# Minibinder substitutions against a WG repeat-containing protein

The target was a WG repeat-containing protein from Bacillota, possibly a single domain of it.

Target sequence: MNKIVPQSDIYNYLYNENYNGVRGFVSVDEHSNILKTLDDVFEGNRLDYDNTAFKIGNGVDGISKSVGNADTVYGKITYVLDDATGIKIPKDLQIATNAPYTGRGFTGSKNVVLPELVQDTRPFVDGDILGIYDAKTGELTQQFVYDSDLGWLLK

Starting binder sequence: GLEPSKLYRQYFEIAGVSPEMVQRQIEFMLQYLPDKTAEDLEALDIEEFFDYIYEVNERVIERVLQ

Co-folded model of the target and the binder:
Amino acid sequence: MNKIVPQSDIYNYLYNENYNGVRGFVSVDEHSNILKTLDDVFEGNRLDYDNTAFKIGNGVDGISKSVGNADTVYGKITYVLDDATGIKIPKDLQIATNAPYTGRGFTGSKNVVLPELVQDTRPFVDGDILGIYDAKTGELTQQFVYDSDLGWLLK
Amino acid sequence: GLEPSKLYRQYFEIAGVSPEMVQRQIEFMLQYLPDKTAEDLEALDIEEFFDYIYEVNERVIERVLQ
């Protein structure tokens, strides 16, 4: 399983004890391999709207945003799902209003689609991965591994 | 057949999803529905199609837990 996070959240995952788990929209890690471009990564992970790191227009009428303007990195949390407890299939029609998002357990970009699930808060455990990616190239530049005693350790 | 089926029209009206993207979603879903064809899914109304989305996602979870 994985979750893509904007640059502003990376510091919180590394250093803010209140960011002690993964929650919200998540994808199966092997499905995410189809997200080849930065637009695919940002669109497929709901990072392409106002108040996100994605600033190249989705037709946001006169509203450039925001915090994380010109992010240079993004994060990817990767973890092993041990059971179905806390995983939900989204059914909320209100979140289905933005193309290419399909709303009922799928998300996507203008190029690709993939399943999207909702994780109830899952505390980090030994072996969870936080990867730091260059926001322009999509290349992995740093990797942290979670240790239940020491937190995120640079690998 | 490139005329919009009922499903493609309904999906665009509800969620703004293009027929091309619906087709890509069907192709993805077929990986988890070995007893179905694209034609089987294209013949559904939107509510039946949403039930198959739910079934696909249940199978996605099952496969991850193997």
């Amino acid at each position: 399983m994985n979750k893509i996070v904007p640059q502003s959240d990376i510091y919180n995952y590394l250093y803010n004890e209140n960011y002690n788990g993964v929650r919200g929209f998540v994808s199966v890690d092997e499905h995410s391999n189809i997200l080849k471009t930065l637009d695919d990564v940002f669109e497929g992970n709901r990072l392409d709207y106002d108040n996100t790191a994605f600033k190249i227009g989705n037709g946001v009428d006169g509203i450039s945003k925001s915090v994380g303007n010109a992010d240079t990195v993004y994060g990817k949390i990767t973890y092993v799902l041990d059971d179905a407890t806390g995983i939900k299939i989204p059914k909320d029609l209100q979140i289905a209003t933005n193309a290419p998002y399909t709303g009922r357990g799928f998300t996507g970009s203008k190029n690709v689609v993939l399943p999207e699930l909702v994780q109830d808060t899952r505390p980090f455990v030994d072996g969870d991965i936080l990867g730091i990616y260059d926001a322009k190239t999509g290349e992995l530049t740093q990797q942290f591994v979670y240790d239940s005693d020491l937190g995120w350790l640079l690998k | 057949g490139l005329e919009p089926s009922k499903l493609y029209r309904q999906y665009f009206e509800i969620a703004g999803v293009s027929p091309e993207m619906v087709q890509r979603q069907i192709e993805f879903m077929l990986q988890y529905l070995p007893d179905k064809t694209a034609e089987d899914l294209e013949a559904l109304d939107i509510e039946e199609f949403f039930d198959y989305i739910y079934e696909v996602n249940e199978r996605v979870i099952e496969r991850v837990l193997q």

All structures and changes in binding described here came from computational assessment of predicted interfaces, and none was measured.

Trial 1. V60P, in binder helix 4, was expected to reduce affinity relative to the starting design. Val60 had rested against target His31, and the proline variant could not be placed reliably on the target. Proline lacks the backbone NH that a helix uses for hydrogen bonding, so it may have distorted this binding helix. The starting sequence remained the working design.

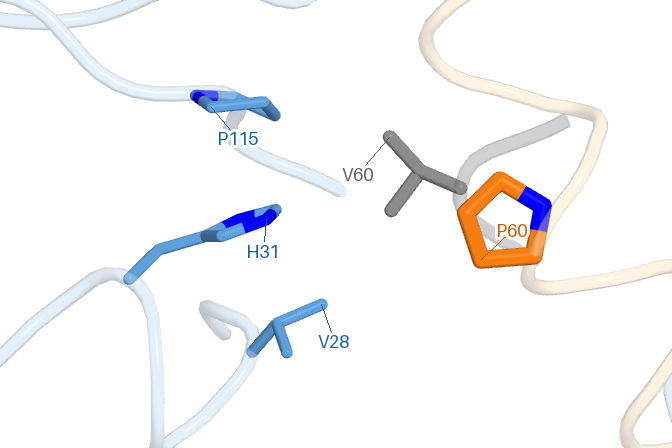
V60P overlaid on the earlier design's pose, with the old side chain gray, the new one orange and target Val28, His31 and Pro115 blue. Each close-up shows one of several predicted models, with close polar atoms joined by dashes; the text follows the consensus of the predictions, so the two can differ.

Trial 2. Y54E/V60F, both in helix 4, lowered the expected affinity and was dropped. Binder Tyr54 had lain against target Ile89 and Lys91, and Val60 against His31, but the variant had no dependable binding mode. Glutamate gave up a broad aromatic surface, while phenylalanine may have been too large for the valine's space. Either could have been responsible.

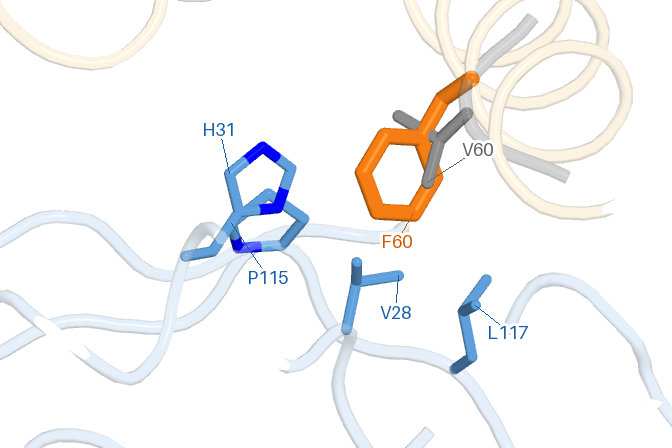
V60F beside target Val28, His31, Pro115 and Leu117.

Trial 3. I61W, also in helix 4, was expected to reduce affinity sharply. Binder Ile61 had nestled among target Ile87, Ile89 and Leu117, a hydrophobic patch formed by loops. No trustworthy placement emerged with tryptophan. Its large, rigid ring probably did not fit a site that accommodated a compact aliphatic side chain.

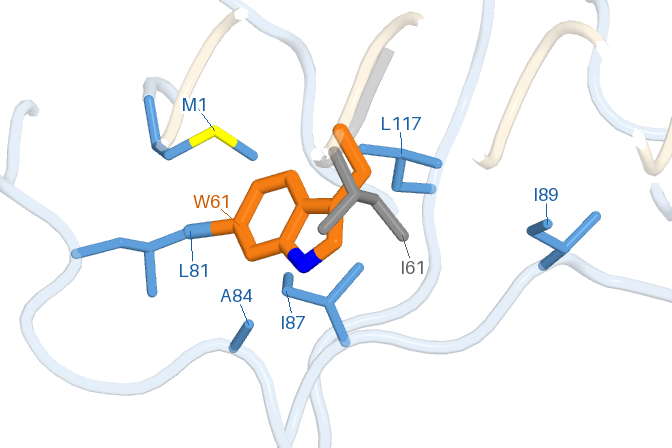
I61W among target Leu81, Ala84, Ile87, Ile89 and Leu117.

Trial 4. With Y54D/I61M, affinity was expected to fall. The variant's position on the target was uncertain, leaving its new contacts unknown. Aspartate removed the ring that had met target Ile89 and Lys91, and methionine offered the Ile87, Ile89 and Leu117 patch a flexible chain in place of a branched one. Poorer packing was plausible at either site.

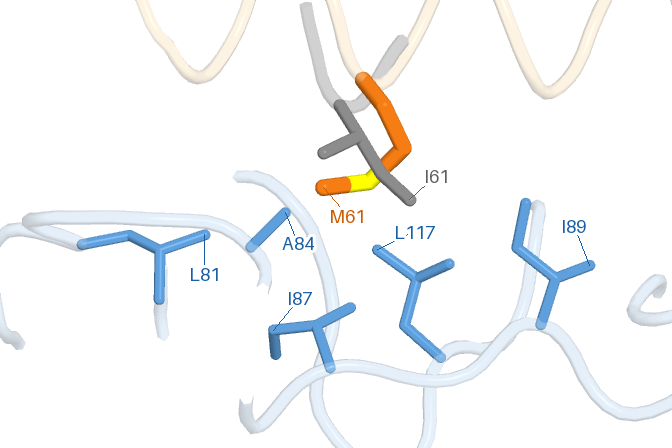
I61M with target Leu81, Ala84, Ile87, Ile89 and Leu117.

Trial 5. Y32W/I61T brought a large drop in expected affinity. Binder Tyr32, in helix 2, had formed a hydrogen bond with target His31, and tryptophan lacked its hydroxyl. Threonine made position 61 smaller and more polar, probably a poor match for the target's aliphatic patch. The complex could not be modelled with confidence, and the two effects were not separated.

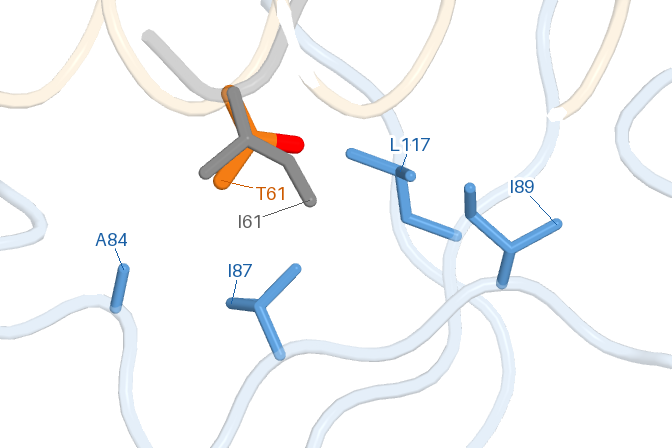
I61T near target Ala84, Ile87, Ile89 and Leu117.

Trial 6. M21Q, in helix 2, was expected to enhance affinity. Binder Met21 had leaned on target Lys110, whereas Gln21 lay against Pro100. Elsewhere, binder Gln25 gained contact with target Val113, and binder Val60 with target Pro115. A polar amide may have suited these loops better than methionine, letting both helices settle more closely. The substitution was carried into the working design.

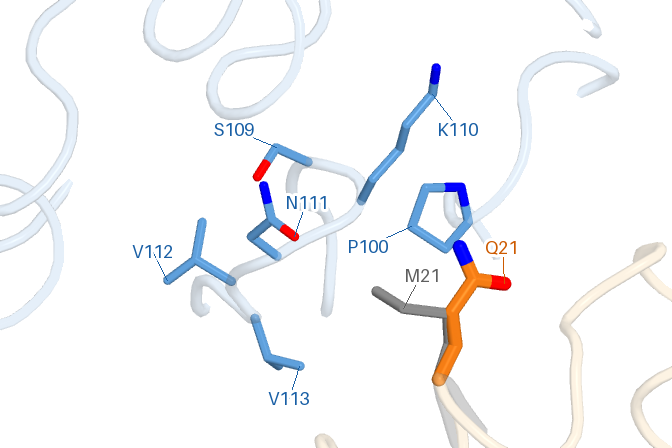
M21Q beside target Pro100, Ser109, Lys110 and Val113.

Trial 7. Q21M/N57S reduced the predicted affinity. Binder Met21 returned from target Pro100 to Lys110. In helix 4, Asn57 had touched target Ile89 and Pro115 and hydrogen-bonded to the Gly105 backbone, but the shorter serine kept only Ile89. Binder Phe28, Ile53 and Val60 also lost contact with target Val113, Gly105 and Pro115, respectively. The missing hydrogen bond probably mattered, although undoing the favorable M21Q could itself have explained the decline.

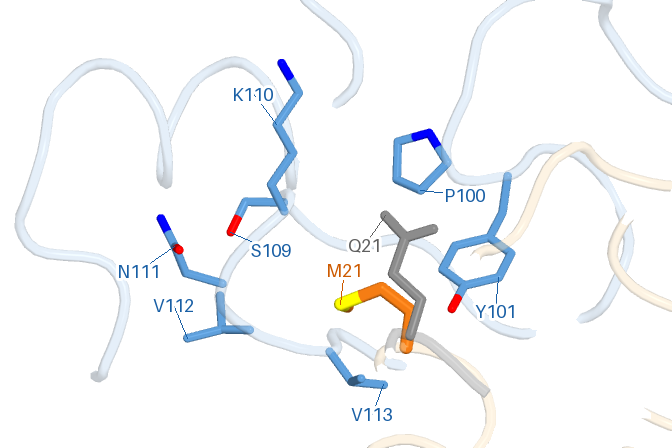
Q21M near target Pro100, Tyr101, Lys110 and Val113.

Trial 8. For Q21I/I61N, the expectation was a steep reduction in affinity. Binder Gln21 had contacted target Pro100, and Ile61 the Ile87, Ile89 and Leu117 patch. Neither replacement could be located reliably. Burying asparagine's polar amide among aliphatic side chains would be costly, which fitted the earlier losses involving position 61, though Ile21 may have contributed.

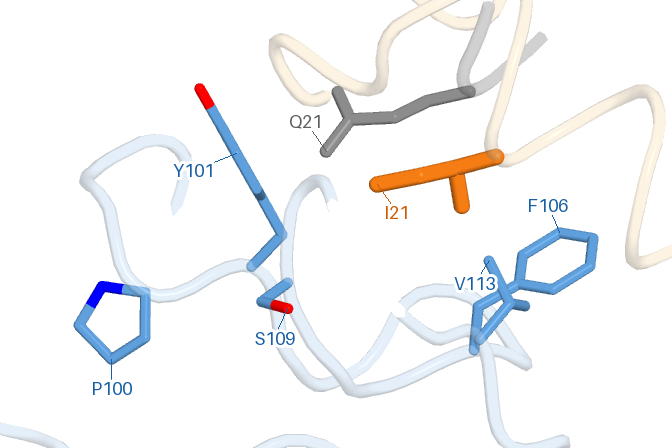
Q21I with target Pro100, Tyr101, Phe106, Ser109 and Val113.

Trial 9. F28M/Y32L, on neighboring turns of helix 2, was expected to reduce affinity greatly. Binder Phe28 had spanned target His31, Phe106, Val113 and Pro115, while Tyr32 had hydrogen-bonded to His31. The variant yielded no convincing bound arrangement. Both replacements were hydrophobic, which suggested that this surface needed something more specific: aromatic shape, the tyrosine hydroxyl, or both.

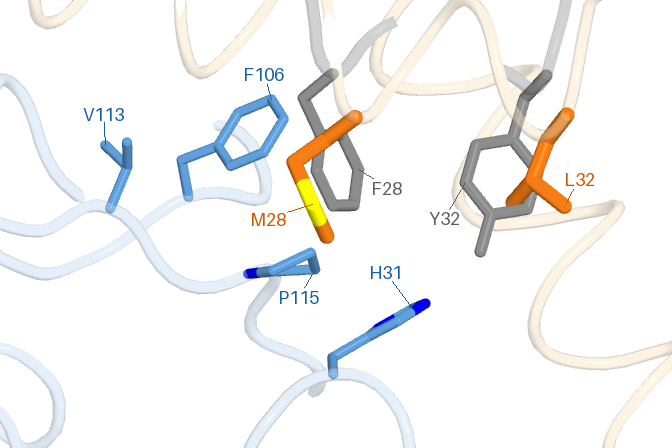
F28M/Y32L beside target His31, Phe106, Val113 and Pro115.

Trial 10. Under Q21H/F50R, expected affinity declined. Binder His21 kept the contact with target Pro100 and added Val113, which binder Arg24 now also reached. In helix 4, however, Phe50 had rested against target Arg104, and Arg50 found no lasting partner. An aromatic ring can pair favorably with arginine, whereas another positive charge may be repelled. That loss plausibly outweighed the new helix 2 contacts, but F50R was not tested alone.

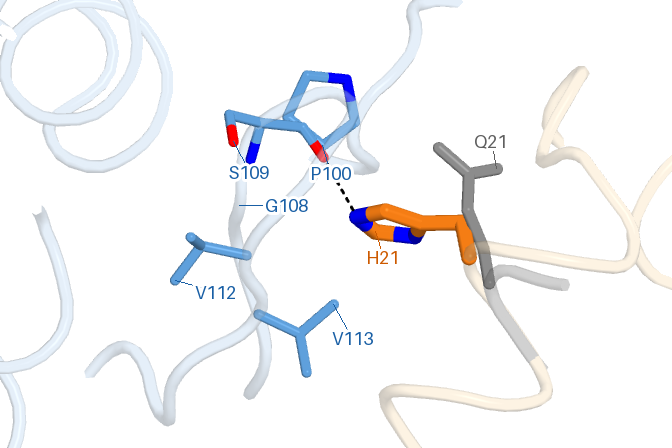
Q21H near target Pro100, Gly108, Ser109 and Val113.

Trial 11. V60H was expected to reduce affinity by a wide margin. In the working design, Val60 sat against target His31 and Pro115, and with histidine the binder had no well-defined place on the target. A larger, polar ring probably fitted this spot badly. Together with the proline and phenylalanine variants, this suggested a preference for a small nonpolar residue that left the helix intact.

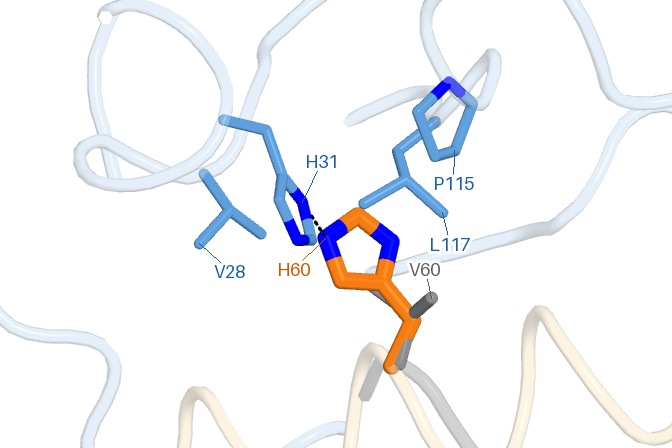
V60H among target Val28, His31, Pro115 and Leu117.

Trial 12. A15W/F28Q led to lower expected affinity. Binder Ala15, in helix 1, had only grazed target Ile95, Ala99 and Thr102, and tryptophan made fuller contact with Ile95 and Thr102. Binder Gln28 retained target Phe106 but lost the phenylalanine's contacts with His31, Val113 and Pro115. Extra packing from helix 1 apparently could not make up for that ring, although the effect of Trp15 alone remained unknown.

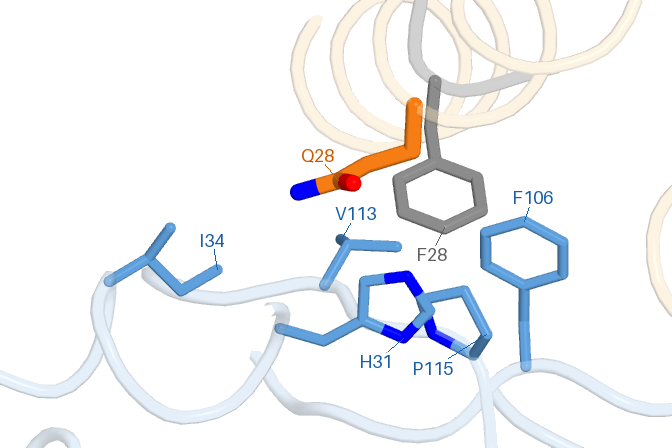
F28Q with target His31, Ile34, Phe106, Val113 and Pro115.

Trial 13. With I14Q/Q25R, affinity was expected to rise. In helix 1, Gln14 barely brushed target Ile95, against which Ile14 had packed. In helix 2, Arg25 met target Phe106 and Val113 just as glutamine had. Farther away, binder Tyr54 gained target Gly105 and lost Ile89. Arginine can lie favorably against an aromatic ring, but the contacts did not clearly explain the gain. Both substitutions entered the working design.

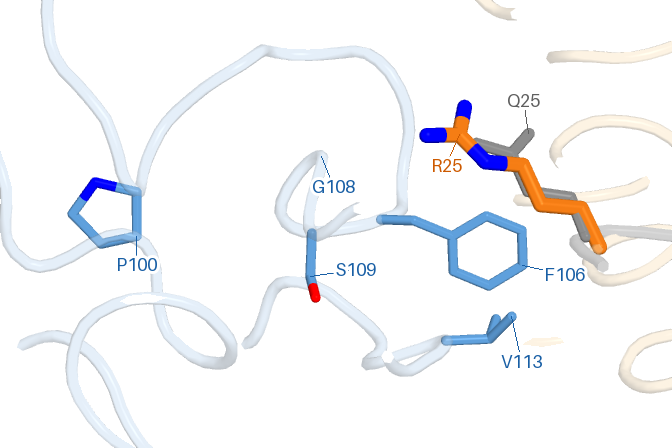
Q25R beside target Pro100, Phe106, Ser109 and Val113.

Trial 14. P4N/V64A enhanced the predicted affinity. Binder position 4, in a loop, had no persistent target contact with either residue. In helix 4, Val64 had touched target Met1, Val28 and Leu81, while alanine kept only Val28. The binder's terminal Gln66 now lay against target Val80 and formed a hydrogen bond with Leu81, backbone to backbone. The smaller side chain may have let the tail approach, though a contribution from Asn4 could not be excluded. The working design took on both substitutions.

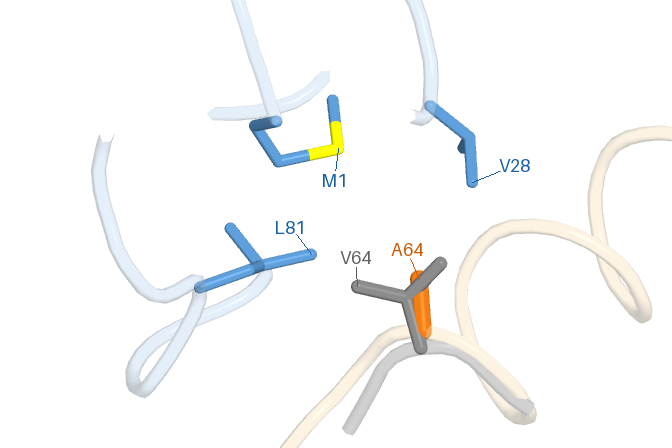
V64A near target Met1, Val28 and Leu81.

Trial 15. Q31K, in helix 2, was expected to leave affinity essentially unchanged. Neither glutamine nor lysine engaged the target consistently, despite sitting next to binder Tyr32. Exchanging one long polar side chain for another away from the contact surface presumably mattered little, even with the added charge. The working design kept Gln31.

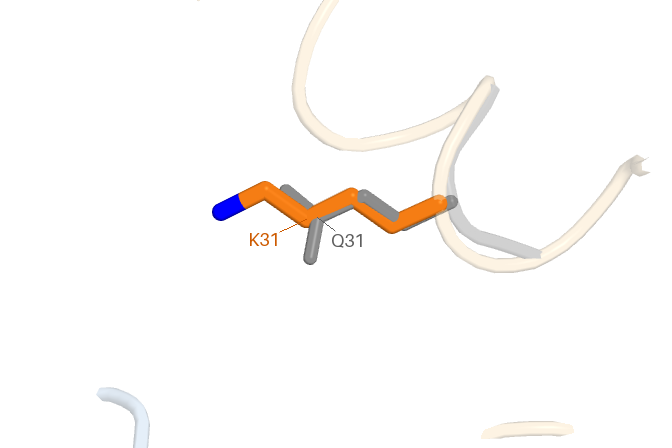
Q31K on the binder, with no target residue near enough to be drawn.

Trial 16. Q21L/A64E was expected to reduce affinity severely. In the working design, Gln21 by then lay against target Lys110 and hydrogen-bonded to its backbone. Leucine, whose side chain could not make that bond, touched Gly108 and Ser109 instead. Binder Glu64 reached target Met1, Val28 and Leu81, placing a charge among nonpolar groups. Binder Gln66 lost its hold on target Val80 and Leu81, and binder Tyr54 lost a hydrogen bond to the target Gly103 backbone. The tail's release fitted the idea that position 64 needed to be small, but either substitution could have driven the decline.

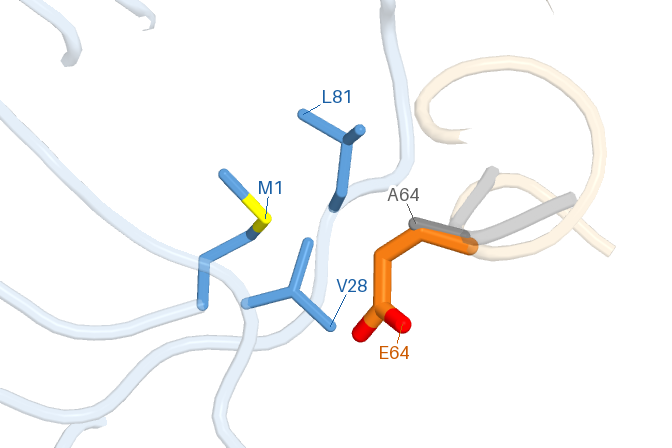
A64E with target Met1, Val28 and Leu81.

The best design overall was the working design from trial 14, carrying P4N/I14Q/M21Q/Q25R/V64A. Its interface was modelled with confidence, and its expected affinity was far higher than that of the starting design.

Final binder sequence: GLENSKLYRQYFEQAGVSPEQVQRRIEFMLQYLPDKTAEDLEALDIEEFFDYIYEVNERVIERALQ

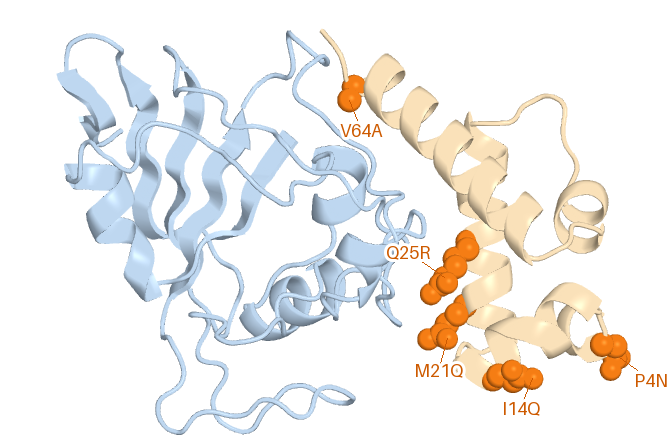
The whole final complex, with the target pale blue, the binder pale orange and the side chains changed from the start shown as orange spheres.

The predictions favored a binder that laid helices 2 and 4 across the target's loops and His31. On helix 2, they favored aromatic Phe28 against target His31, Phe106, Val113 and Pro115, with Tyr32 hydrogen-bonding to His31 and with Arg25 and Met29 also covering Phe106. Glutamine was preferred at binder position 21, where it ultimately bonded to the target Lys110 backbone. It was the only gain traced to a single substitution.

On helix 4, the preferred residues were compact, branched hydrophobes at positions 60 and 61, with valine against target His31 and Pro115 and isoleucine against Ile87, Ile89 and Leu117. Binder Phe50 met target Arg104, which also formed a salt bridge with the untested binder Glu47. Binder Tyr54 and Asn57 combined packing with hydrogen bonds to the target backbone at Gly103 and Gly105, respectively. A small residue at binder position 64 accompanied backbone pairing between the tail and target Leu81.

The predictions disfavored proline or rings at binder position 60, bulky, flexible or polar replacements for Ile61, and loss of the original aromatics at 28, 32, 50 and 54. Serine at 57 and glutamate at 64 also appeared only in variants with lower expected affinity. The warnings for positions 60 and 61 had support from single substitutions, while the others rested on paired changes and were less certain.